Changing a minibinder against a Spirochaetales restriction endonuclease

The target is a restriction endonuclease from a Spirochaetales bacterium, possibly just one domain of it.

Target sequence: MNFKADRFVEELYSAYELFLLKNGKADGSDVFLDKLYPLLVPMARARKEYDKQAYAFDVARLFEEKELVLKNGKRFQFGPSRNINKALRILDSTGREHFLATIRFF

Starting minibinder: MSEREKISLMIDLALDVYELLKRLREDGDRIHRFSRKVYRIIKRAVKRGDEDFVSFLRAVYRVYREEFGFPSREEERELFRIFMRYAARGQ

In silico complex, binder last:
């Protein structure tokens, strides 16, 4: 699989928009990453299965691209979690762990 | 039924159709394209304020036909079973 962060972030943003609409949340709200996964799955390009591990891997790759800007000019920001059980565990390029709970687009 | 509840039903329908297609089809790329088009229909319906659920179902079926052609009798029956379940709730 050739991961492309710019493609992934556009698909994630689409899932984020659907979540905001479904739940009546304001534009720019922090949204838990685990809530976006089920909305993303039908759009994500996958030959067989797009599981939580693949999602975490893609999020980890996006985390390394913090300067990336969406086609509509929006940027994104990850938020941490006090509750590790609600956070997505990722590894950065140096092998260091991060626990990401939310994302917002602004 | 509130506007948010109707939007939630549209999204839930899209997810159920996705799961059906995953069972019946092998072409992940077509399934993925179909789902993106359905999500686009939902967003446009919300923006226009067009909450006619029957019109939404017709649009979804049109996209289905565009991506997959004419369904088999069994596939069509399964698809419409999903449609009817959500149509009854979407009144």
């Amino acid at each position: 699989m050739n991961f492309k962060a710019d493609r992934f972030v556009e698909e994630l943003y689409s899932a984020y928009e659907l979540f905001l609409l479904k739940n009546g949340k304001a534009d720019g709200s922090d949204v838990f990453l685990d809530k976006l996964y089920p909305l993303l799955v039908p759009m994500a390009r996958a030959r067989k299965e797009y599981d939580k591990q693949a999602y975490a891997f893609d999020v980890a790759r996006l985390f390394e691209e913090k300067e990336l800007v969406l086609k509509n000019g929006k940027r994104f920001q990850f938020g941490p979690s006090r509750n590790i059980n609600k956070a997505l565990r990722i590894l950065d390029s140096t092998g260091r762990e991060h626990f990401l709970a939310t994302i917002r687009f602004f | 039924m509130s506007e948010r509840e109707k939007i939630s039903l549209m999204i839930d329908l899209a997810l159920d159709v996705y799961e059906l297609l995953k069972r019946l089809r092998e072409d992940g790329d077509r399934i993925h394209r179909f789902s993106r088009k359905v999500y686009r229909i939902i967003k446009r319906a919300v923006k226009r304020g067009d909450e006619d659920f029957v019109s939404f179902l017709r649009a979804v079926y049109r996209v289905y036909r565009e991506e997959f052609g004419f369904p088999s009798r069994e596939e069509e029956r399964e698809l419409f079973r999903i449609f009817m379940r959500y149509a009854a709730r979407g009144q």

All structures and outcomes here come from computational predictions assessed at the binding interface, and none was measured.

1. Per the model, H32S probably raised affinity over the starting design, which was the first baseline. In the binder's second helix, H32 had rested against target P42 and hydrogen bonded to the backbone of target A44. Serine shifted both roles to target M43. Nearby, binder S35 gained a hydrogen bond to the target's P42 backbone and binder R36 formed a salt bridge with target E11, although the first helix lost some contacts, including the salt bridge from D12 to target K22. The smaller side chain may have let the second helix settle more snugly against the target. H32S was carried forward.

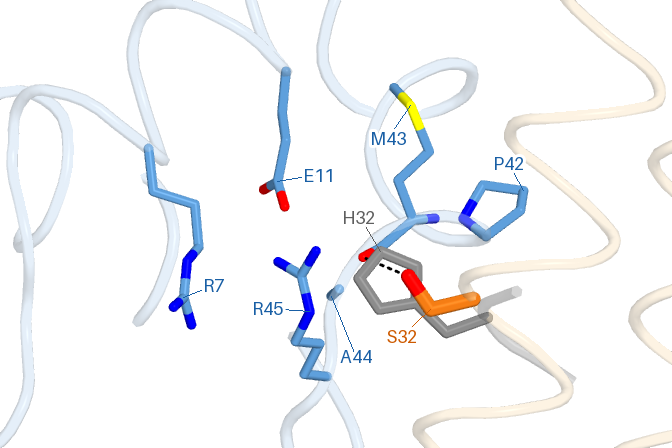
H32S near target P42, M43 and A44, with the old side chain in gray, the new one in orange and target residues in blue. These views use one predicted model apiece and draw its polar contacts as dashes; some don't hold up in repeat predictions, and the text doesn't count them.

2. The S35M candidate was built from the new baseline and was predicted to bind neither more strongly nor more weakly. S35, about a turn along the second helix from S32, had both touched target P42 and hydrogen bonded to its backbone. Methionine kept the contact but could not make the bond. Elsewhere, binder D12 regained its salt bridge with target K22, while binder L15 came away from P42. A nonpolar side chain suits a proline ring, so the exchange may simply have been an even one. The baseline stayed as it was.

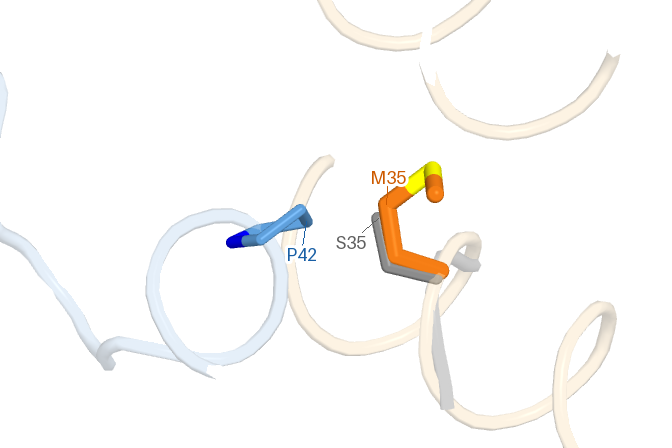
S35M beside target P42.

3. Set against the baseline, I31N, S35T and Y39R together came out far worse in the prediction. All three were in the second helix. Binder I31 had only grazed target P42, and S35 had hydrogen bonded to that residue's backbone. Binder Y39 had done much more, lying against target L18, L39 and M43 and hydrogen bonding to the L39 backbone. The candidate could not be placed reliably on the target, so there were no new contacts to read. Putting a charge on that hydrophobic patch was a likely problem, but the three changes could not be separated, and none was kept.

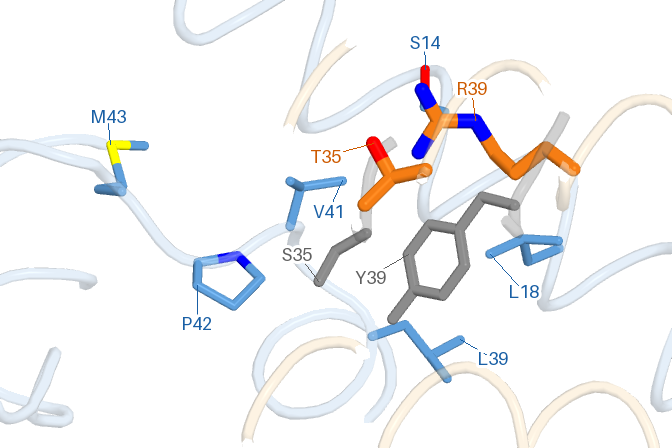
Y39R and S35T, with target L18, L39, P42 and M43.

4. After R4Q, S32Y and K43H, the modelled interface was plausibly much less stable than the baseline's. Near the start of the first helix, Q4 kept the arginine's contact with target N23 and added a hydrogen bond to the target's K22 backbone. In the second helix, Y32 touched target M43 and R45 but lacked the serine's backbone hydrogen bond. H43 still met target E17 and L18, but gave up the lysine's salt bridge with E17, hydrogen bond to S14 and contact with L21. The bonds from binder S35 and R36 that had arrived with H32S also disappeared. That suggested the bulky tyrosine had disturbed the fit, though the other changes may have contributed. The set was discarded.

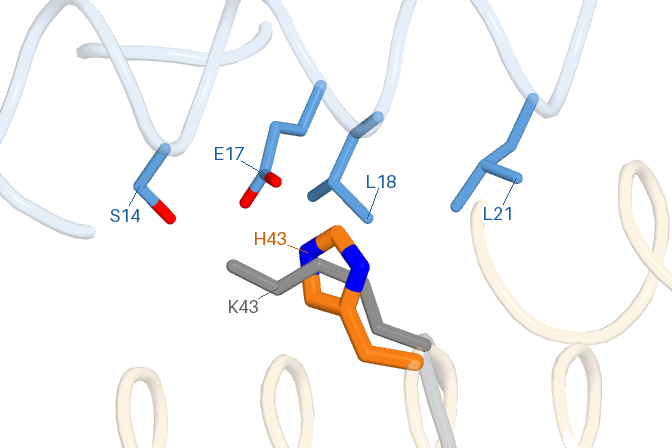
K43H among target S14, E17, L18 and L21.

5. In silico, the affinity of the Y39G candidate fell far below the baseline's. Glycine removed the ring that had covered target L18, L39 and M43, along with the hydrogen bond to the L39 backbone, and no dependable binding arrangement emerged. Because this change came alone, it was direct evidence that binder Y39 mattered. Glycine also tends to destabilize helices, so the cost may have included a weakened second helix as well as a gap in the interface. The tyrosine stayed.

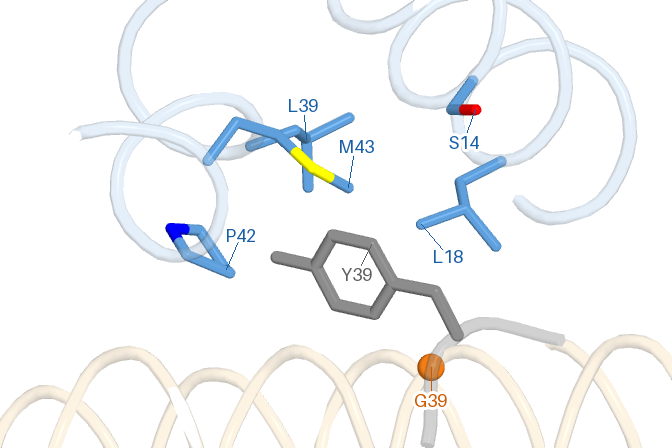
Y39G facing target L18, L39 and M43.

6. According to the model, S32D probably lowered affinity sharply from the baseline. Aspartate lost the serine's hydrogen bond to the target's M43 backbone, made one to the target's A46 backbone, and touched M43, A44 and A46. Meanwhile, binder R36 lost its salt bridge with target E11. Reaching further along the target's loop evidently did not help. A carboxylate is costly to strip of water and, unlike a hydroxyl, normally cannot donate a hydrogen bond to a backbone carbonyl, which may explain why the neutral serine fared better. S32 was retained.

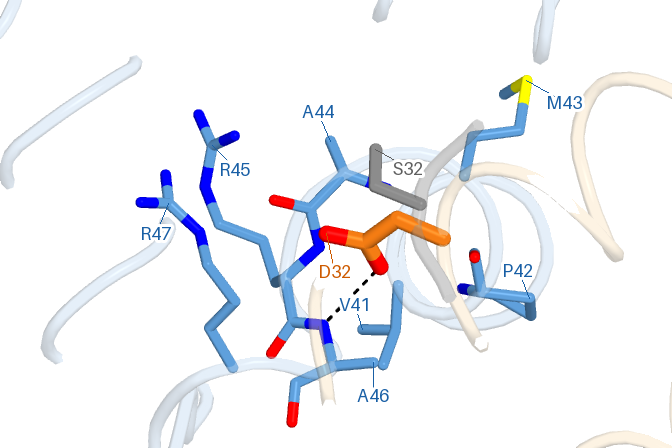
S32D alongside target M43, A44, R45 and A46.

7. The candidate combining I11L, K22D and S32E was predicted to be a much weaker binder than the baseline it came from. In the first helix, L11 added target L18 and L39 to the isoleucine's contact with target K22. Reversing the charge at binder position 22 traded a salt bridge with target E49 for one with target R45. E32 behaved much like the aspartate, bonding to the target's A46 backbone instead of M43. The new contacts looked reasonable individually and did not explain the drop by themselves. The resemblance to S32D made the acid at position 32 a suspect, without isolating it. None of these changes was adopted.

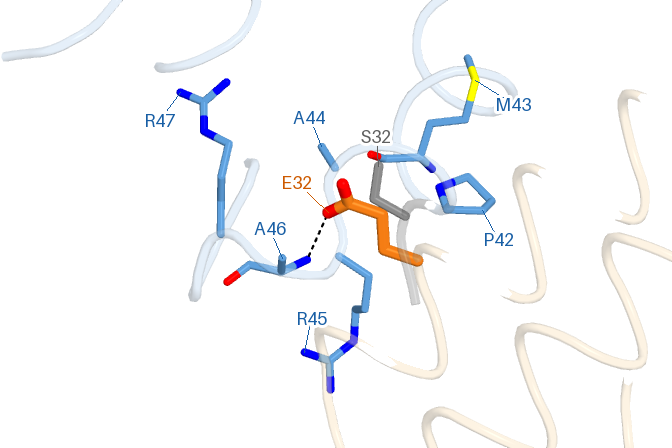
S32E next to target M43, R45 and A46.

8. For R4K, Y18F and S32L, the computed comparison with the baseline read far worse. The model found no convincing placement for this candidate. In the baseline, R4 had touched target N23, Y18 in the first helix had lain against target V41 and P42, and S32 had bonded to the target's M43 backbone. The first two changes were chemically conservative, whereas leucine added bulk and removed a hydrogen bonding group. That fitted a preference for a small, neutral, polar residue at position 32, although the loss of the tyrosine hydroxyl or the arginine could also have mattered. The baseline was unchanged.

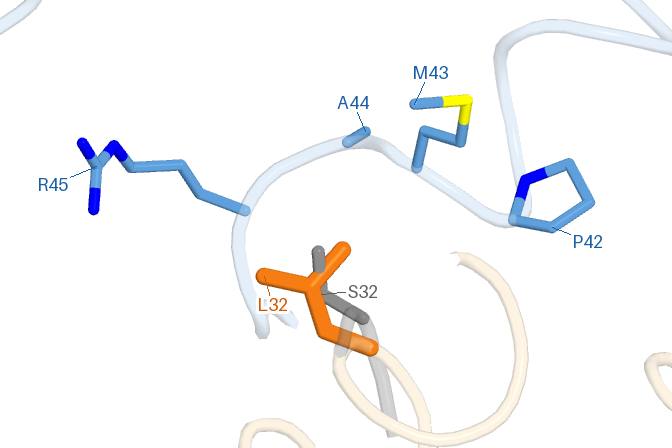
S32L with target P42, M43, A44 and R45.

9. With R36H, the predicted interface was plausibly more stable than the baseline's. In the second helix, R36 had made a salt bridge with target E11 and touched M43, but it had also held its positive charge close to target R45. Histidine hydrogen bonded to E11 and packed against both E11 and M43, and the close pairing of like charges was gone. A shorter, mostly neutral side chain probably satisfied the glutamate while avoiding repulsion from the arginine. R36H joined H32S in the baseline.

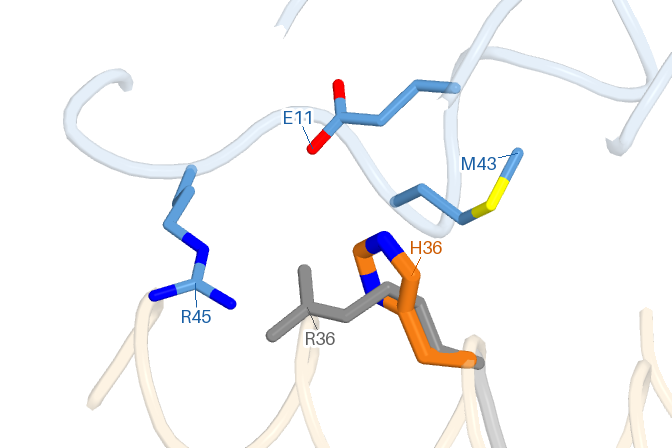
R36H with target E11, M43 and R45.

10. The computed affinity of the candidate carrying S35M, K43L and V46A improved over the baseline. Along the second helix, M35 again gave up the serine's hydrogen bond while staying on target P42. L43 kept contact with target E17 and L18, despite losing the lysine's salt bridge with E17 and hydrogen bond to S14. A46 touched target L21, as valine had. In the first helix, S8 gained a hydrogen bond and D12 a salt bridge, both to target K22, and I11 reached target L18. Leucine may have suited the nonpolar surface around L18, and alanine may have allowed a closer approach. S35M had been neutral on an earlier baseline, but no single change could be credited here. All three were carried forward.

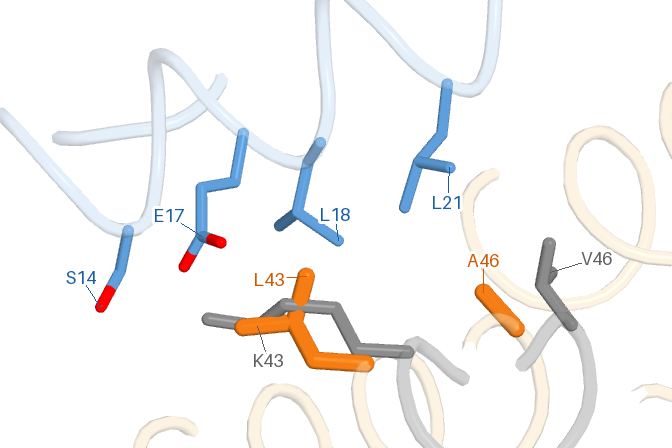
K43L and V46A facing target S14, E17, L18 and L21.

11. Per the model, A45R probably left affinity where the baseline had it. Position 45 lay in the binder's second helix, but neither alanine nor arginine made a lasting contact with the target. Only peripheral details moved: binder L43 picked up target S14, and binder R4 left target K22. The position seemed to lie outside the binding face, where a long, charged side chain could be accommodated in water. The change was not kept.

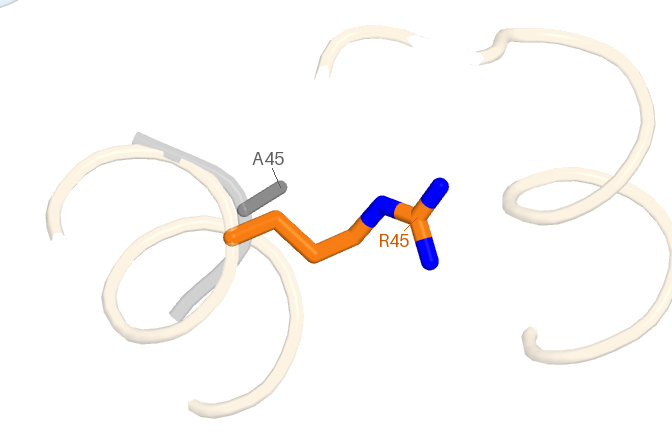
A45R, with no target residue near enough to be drawn.

12. Y18V, made on the same baseline, gave a far weaker predicted binder. The tyrosine in the first helix had spanned target V41 and P42, while valine reached only P42. Binder S8 also lost its hydrogen bond to target K22, though the two still touched. Being hydrophobic was apparently not enough here, and the reach and broad face of the ring probably mattered. Valine's poorer fit to helices may have added to the cost. Y18 remained.

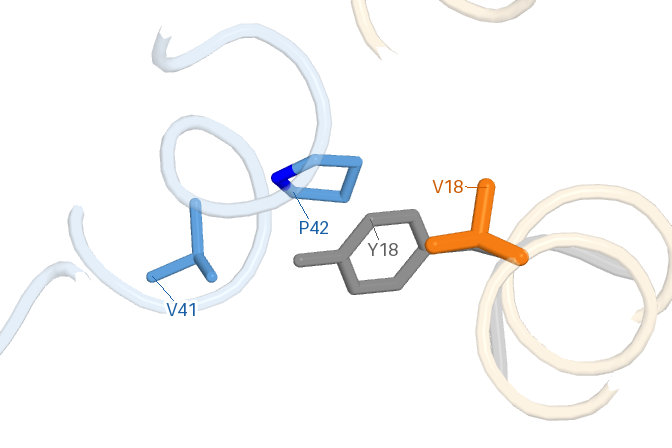
Y18V opposite target V41 and P42.

13. Modelled against the baseline, I7W, H36R and L43N came out worse. In the first helix, W7 touched target L21 just as isoleucine had, finding no new partner. Restoring R36 brought back the salt bridge with target E11 and added a hydrogen bond to the target's M43 backbone, but also returned its charge to the vicinity of target R45. N43 hydrogen bonded to target E17 and lost target L18, and binder Y18 slipped off target V41. The extra polar bonds seemed not to repay the lost nonpolar contacts and renewed repulsion. That agreed with candidate 9, though the blame could not be divided. The set was dropped.

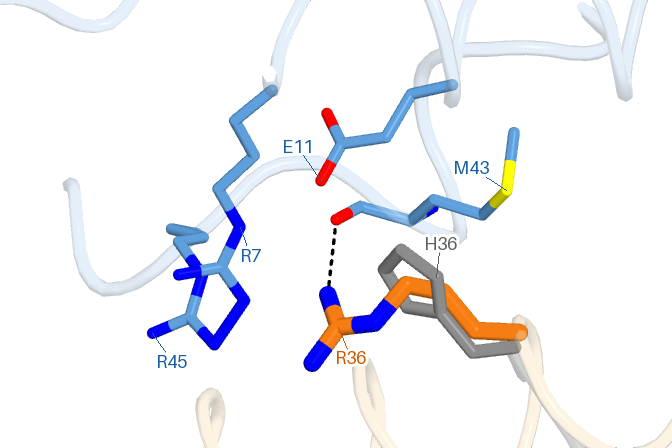
H36R near target R7, E11, M43 and R45.

14. After S8A, the modelled interface was plausibly as stable as before. The serine in the first helix had hydrogen bonded to target K22, and alanine simply rested against that lysine. A bond to a flexible surface lysine often gains little over bonds to water, and alanine favors helices, so any small loss may have been offset. The baseline kept S8.

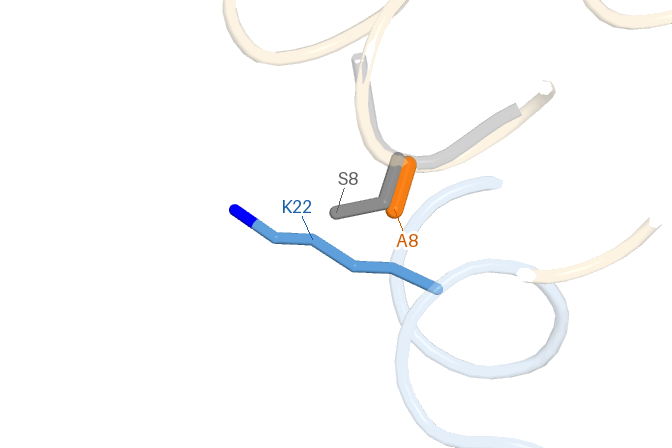
S8A beside target K22.

15. In silico, E26D, D29P and Y39R together reduced affinity steeply relative to the baseline. Position 26, in a binder loop, had no persistent target contact with either acid. Proline at 29, early in the second helix, removed a salt bridge with target R45. R39 touched target S14, L18 and M43, but lost both the tyrosine's contact with target L39 and its hydrogen bond to that backbone. Binder I42 also came off target L18. As in candidate 3, arginine looked like a poor substitute for the ring on this hydrophobic patch, although the proline may have done harm too. Nothing was carried forward.

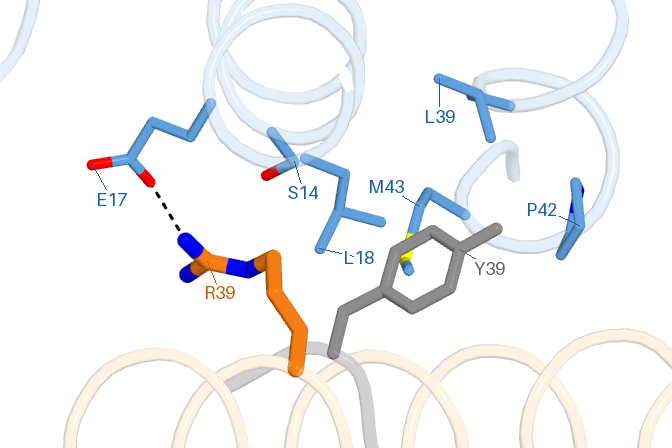
Y39R among target S14, L18, L39 and M43.

16. The model indicated that Y18V, E26Q and M35G probably lowered affinity compared with the baseline. V18 again kept target P42 and lost V41, while Q26 in the loop stayed clear of the target. Glycine at 35 only brushed target P42 and M43, where methionine had packed against P42. Two side chains around that proline had therefore shrunk at once, although binder L15 gained contact with it. The decline was milder than with Y18V alone, for reasons the contacts did not make clear, so it could not be taken as evidence against G35 itself. The baseline held.

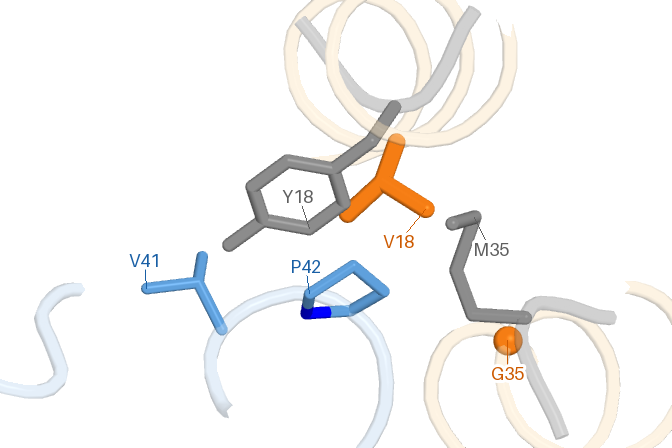
Y18V and M35G near target V41 and P42.

17. Built from the baseline, the candidate with R4Q, K22V and H36N was expected to bind more weakly. Q4 replaced the arginine's packing against target K22 with a hydrogen bond to its backbone. Binder position 22 stayed marginal, grazing target R47 instead of E49. N36 kept target M43 but lost the histidine's hydrogen bond and packing with target E11, and binder Y18 lost target V41. Those losses offered the likeliest explanation, and suggested that position 36 needed to engage E11 as well as avoid a positive charge. No change was isolated, and none was kept.

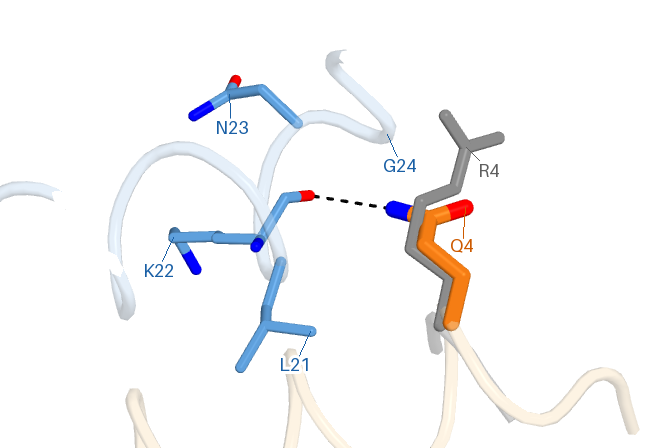
R4Q near target L21, K22, N23 and G24.

18. With K22N, the prediction came out equivalent to the baseline. This lysine in the binder's first helix had made only glancing contact with target E49, and asparagine made equally slight contact with target R47 and K48. The position sat at the rim of the interface, where its charge seemed to count for little. The change was not adopted.

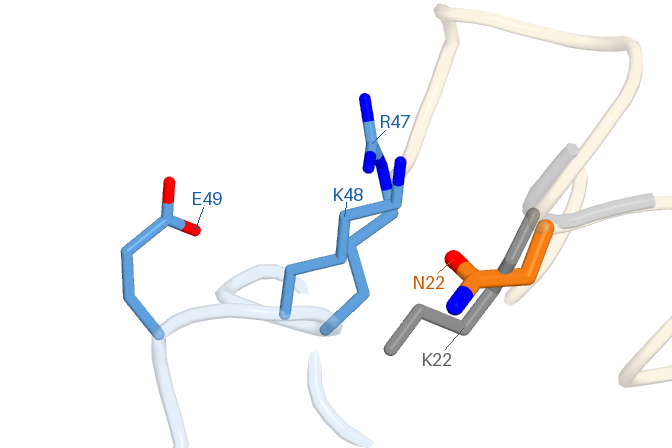
K22N with target R47, K48 and E49.

The best design overall was candidate 10, which carried H32S, S35M, R36H, K43L and V46A. It was predicted to be far better than the starting design, and its interface was modelled with confidence.

Final sequence: MSEREKISLMIDLALDVYELLKRLREDGDRISRFMHKVYRIILRAAKRGDEDFVSFLRAVYRVYREEFGFPSREEERELFRIFMRYAARGQ

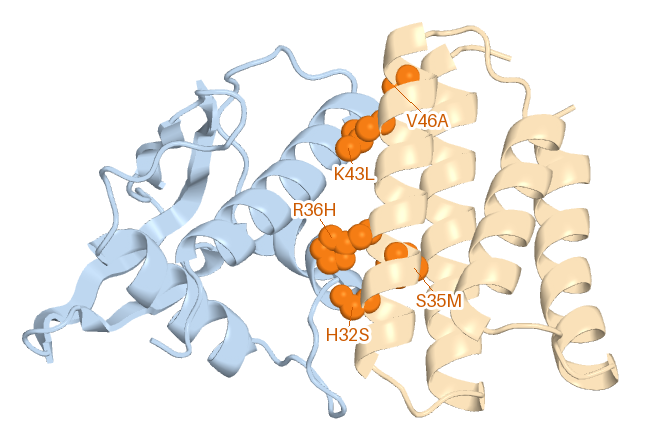
The final complex, with the target in pale blue, the binder in pale orange and the side chains that differ from the start as orange spheres.

For this target, the predictions favored two large aromatic anchors: binder Y39 on target L18, L39 and M43, and binder Y18 across target V41 and P42. Shrinking either one alone was very costly, and both candidates with arginine at 39 fared badly. Binder position 32 did best with a small, neutral serine bonded to the target's M43 backbone, and every candidate with an acid or a bulkier residue there did worse. At binder position 36, the model preferred histidine, which engaged target E11 without placing a positive charge beside target R45.

Nonpolar M35, L43 and A46 on the binder, facing target P42, L18 and L21 respectively, were favored as a set, with their separate contributions unresolved. Binder positions 8, 22 and 45 tolerated the single changes tried. Overall, the predictions argued against trading nonpolar coverage for extra polar bonds, and against treating a new salt bridge as a gain in itself, since the one between binder D12 and target K22 appeared in better and worse candidates alike.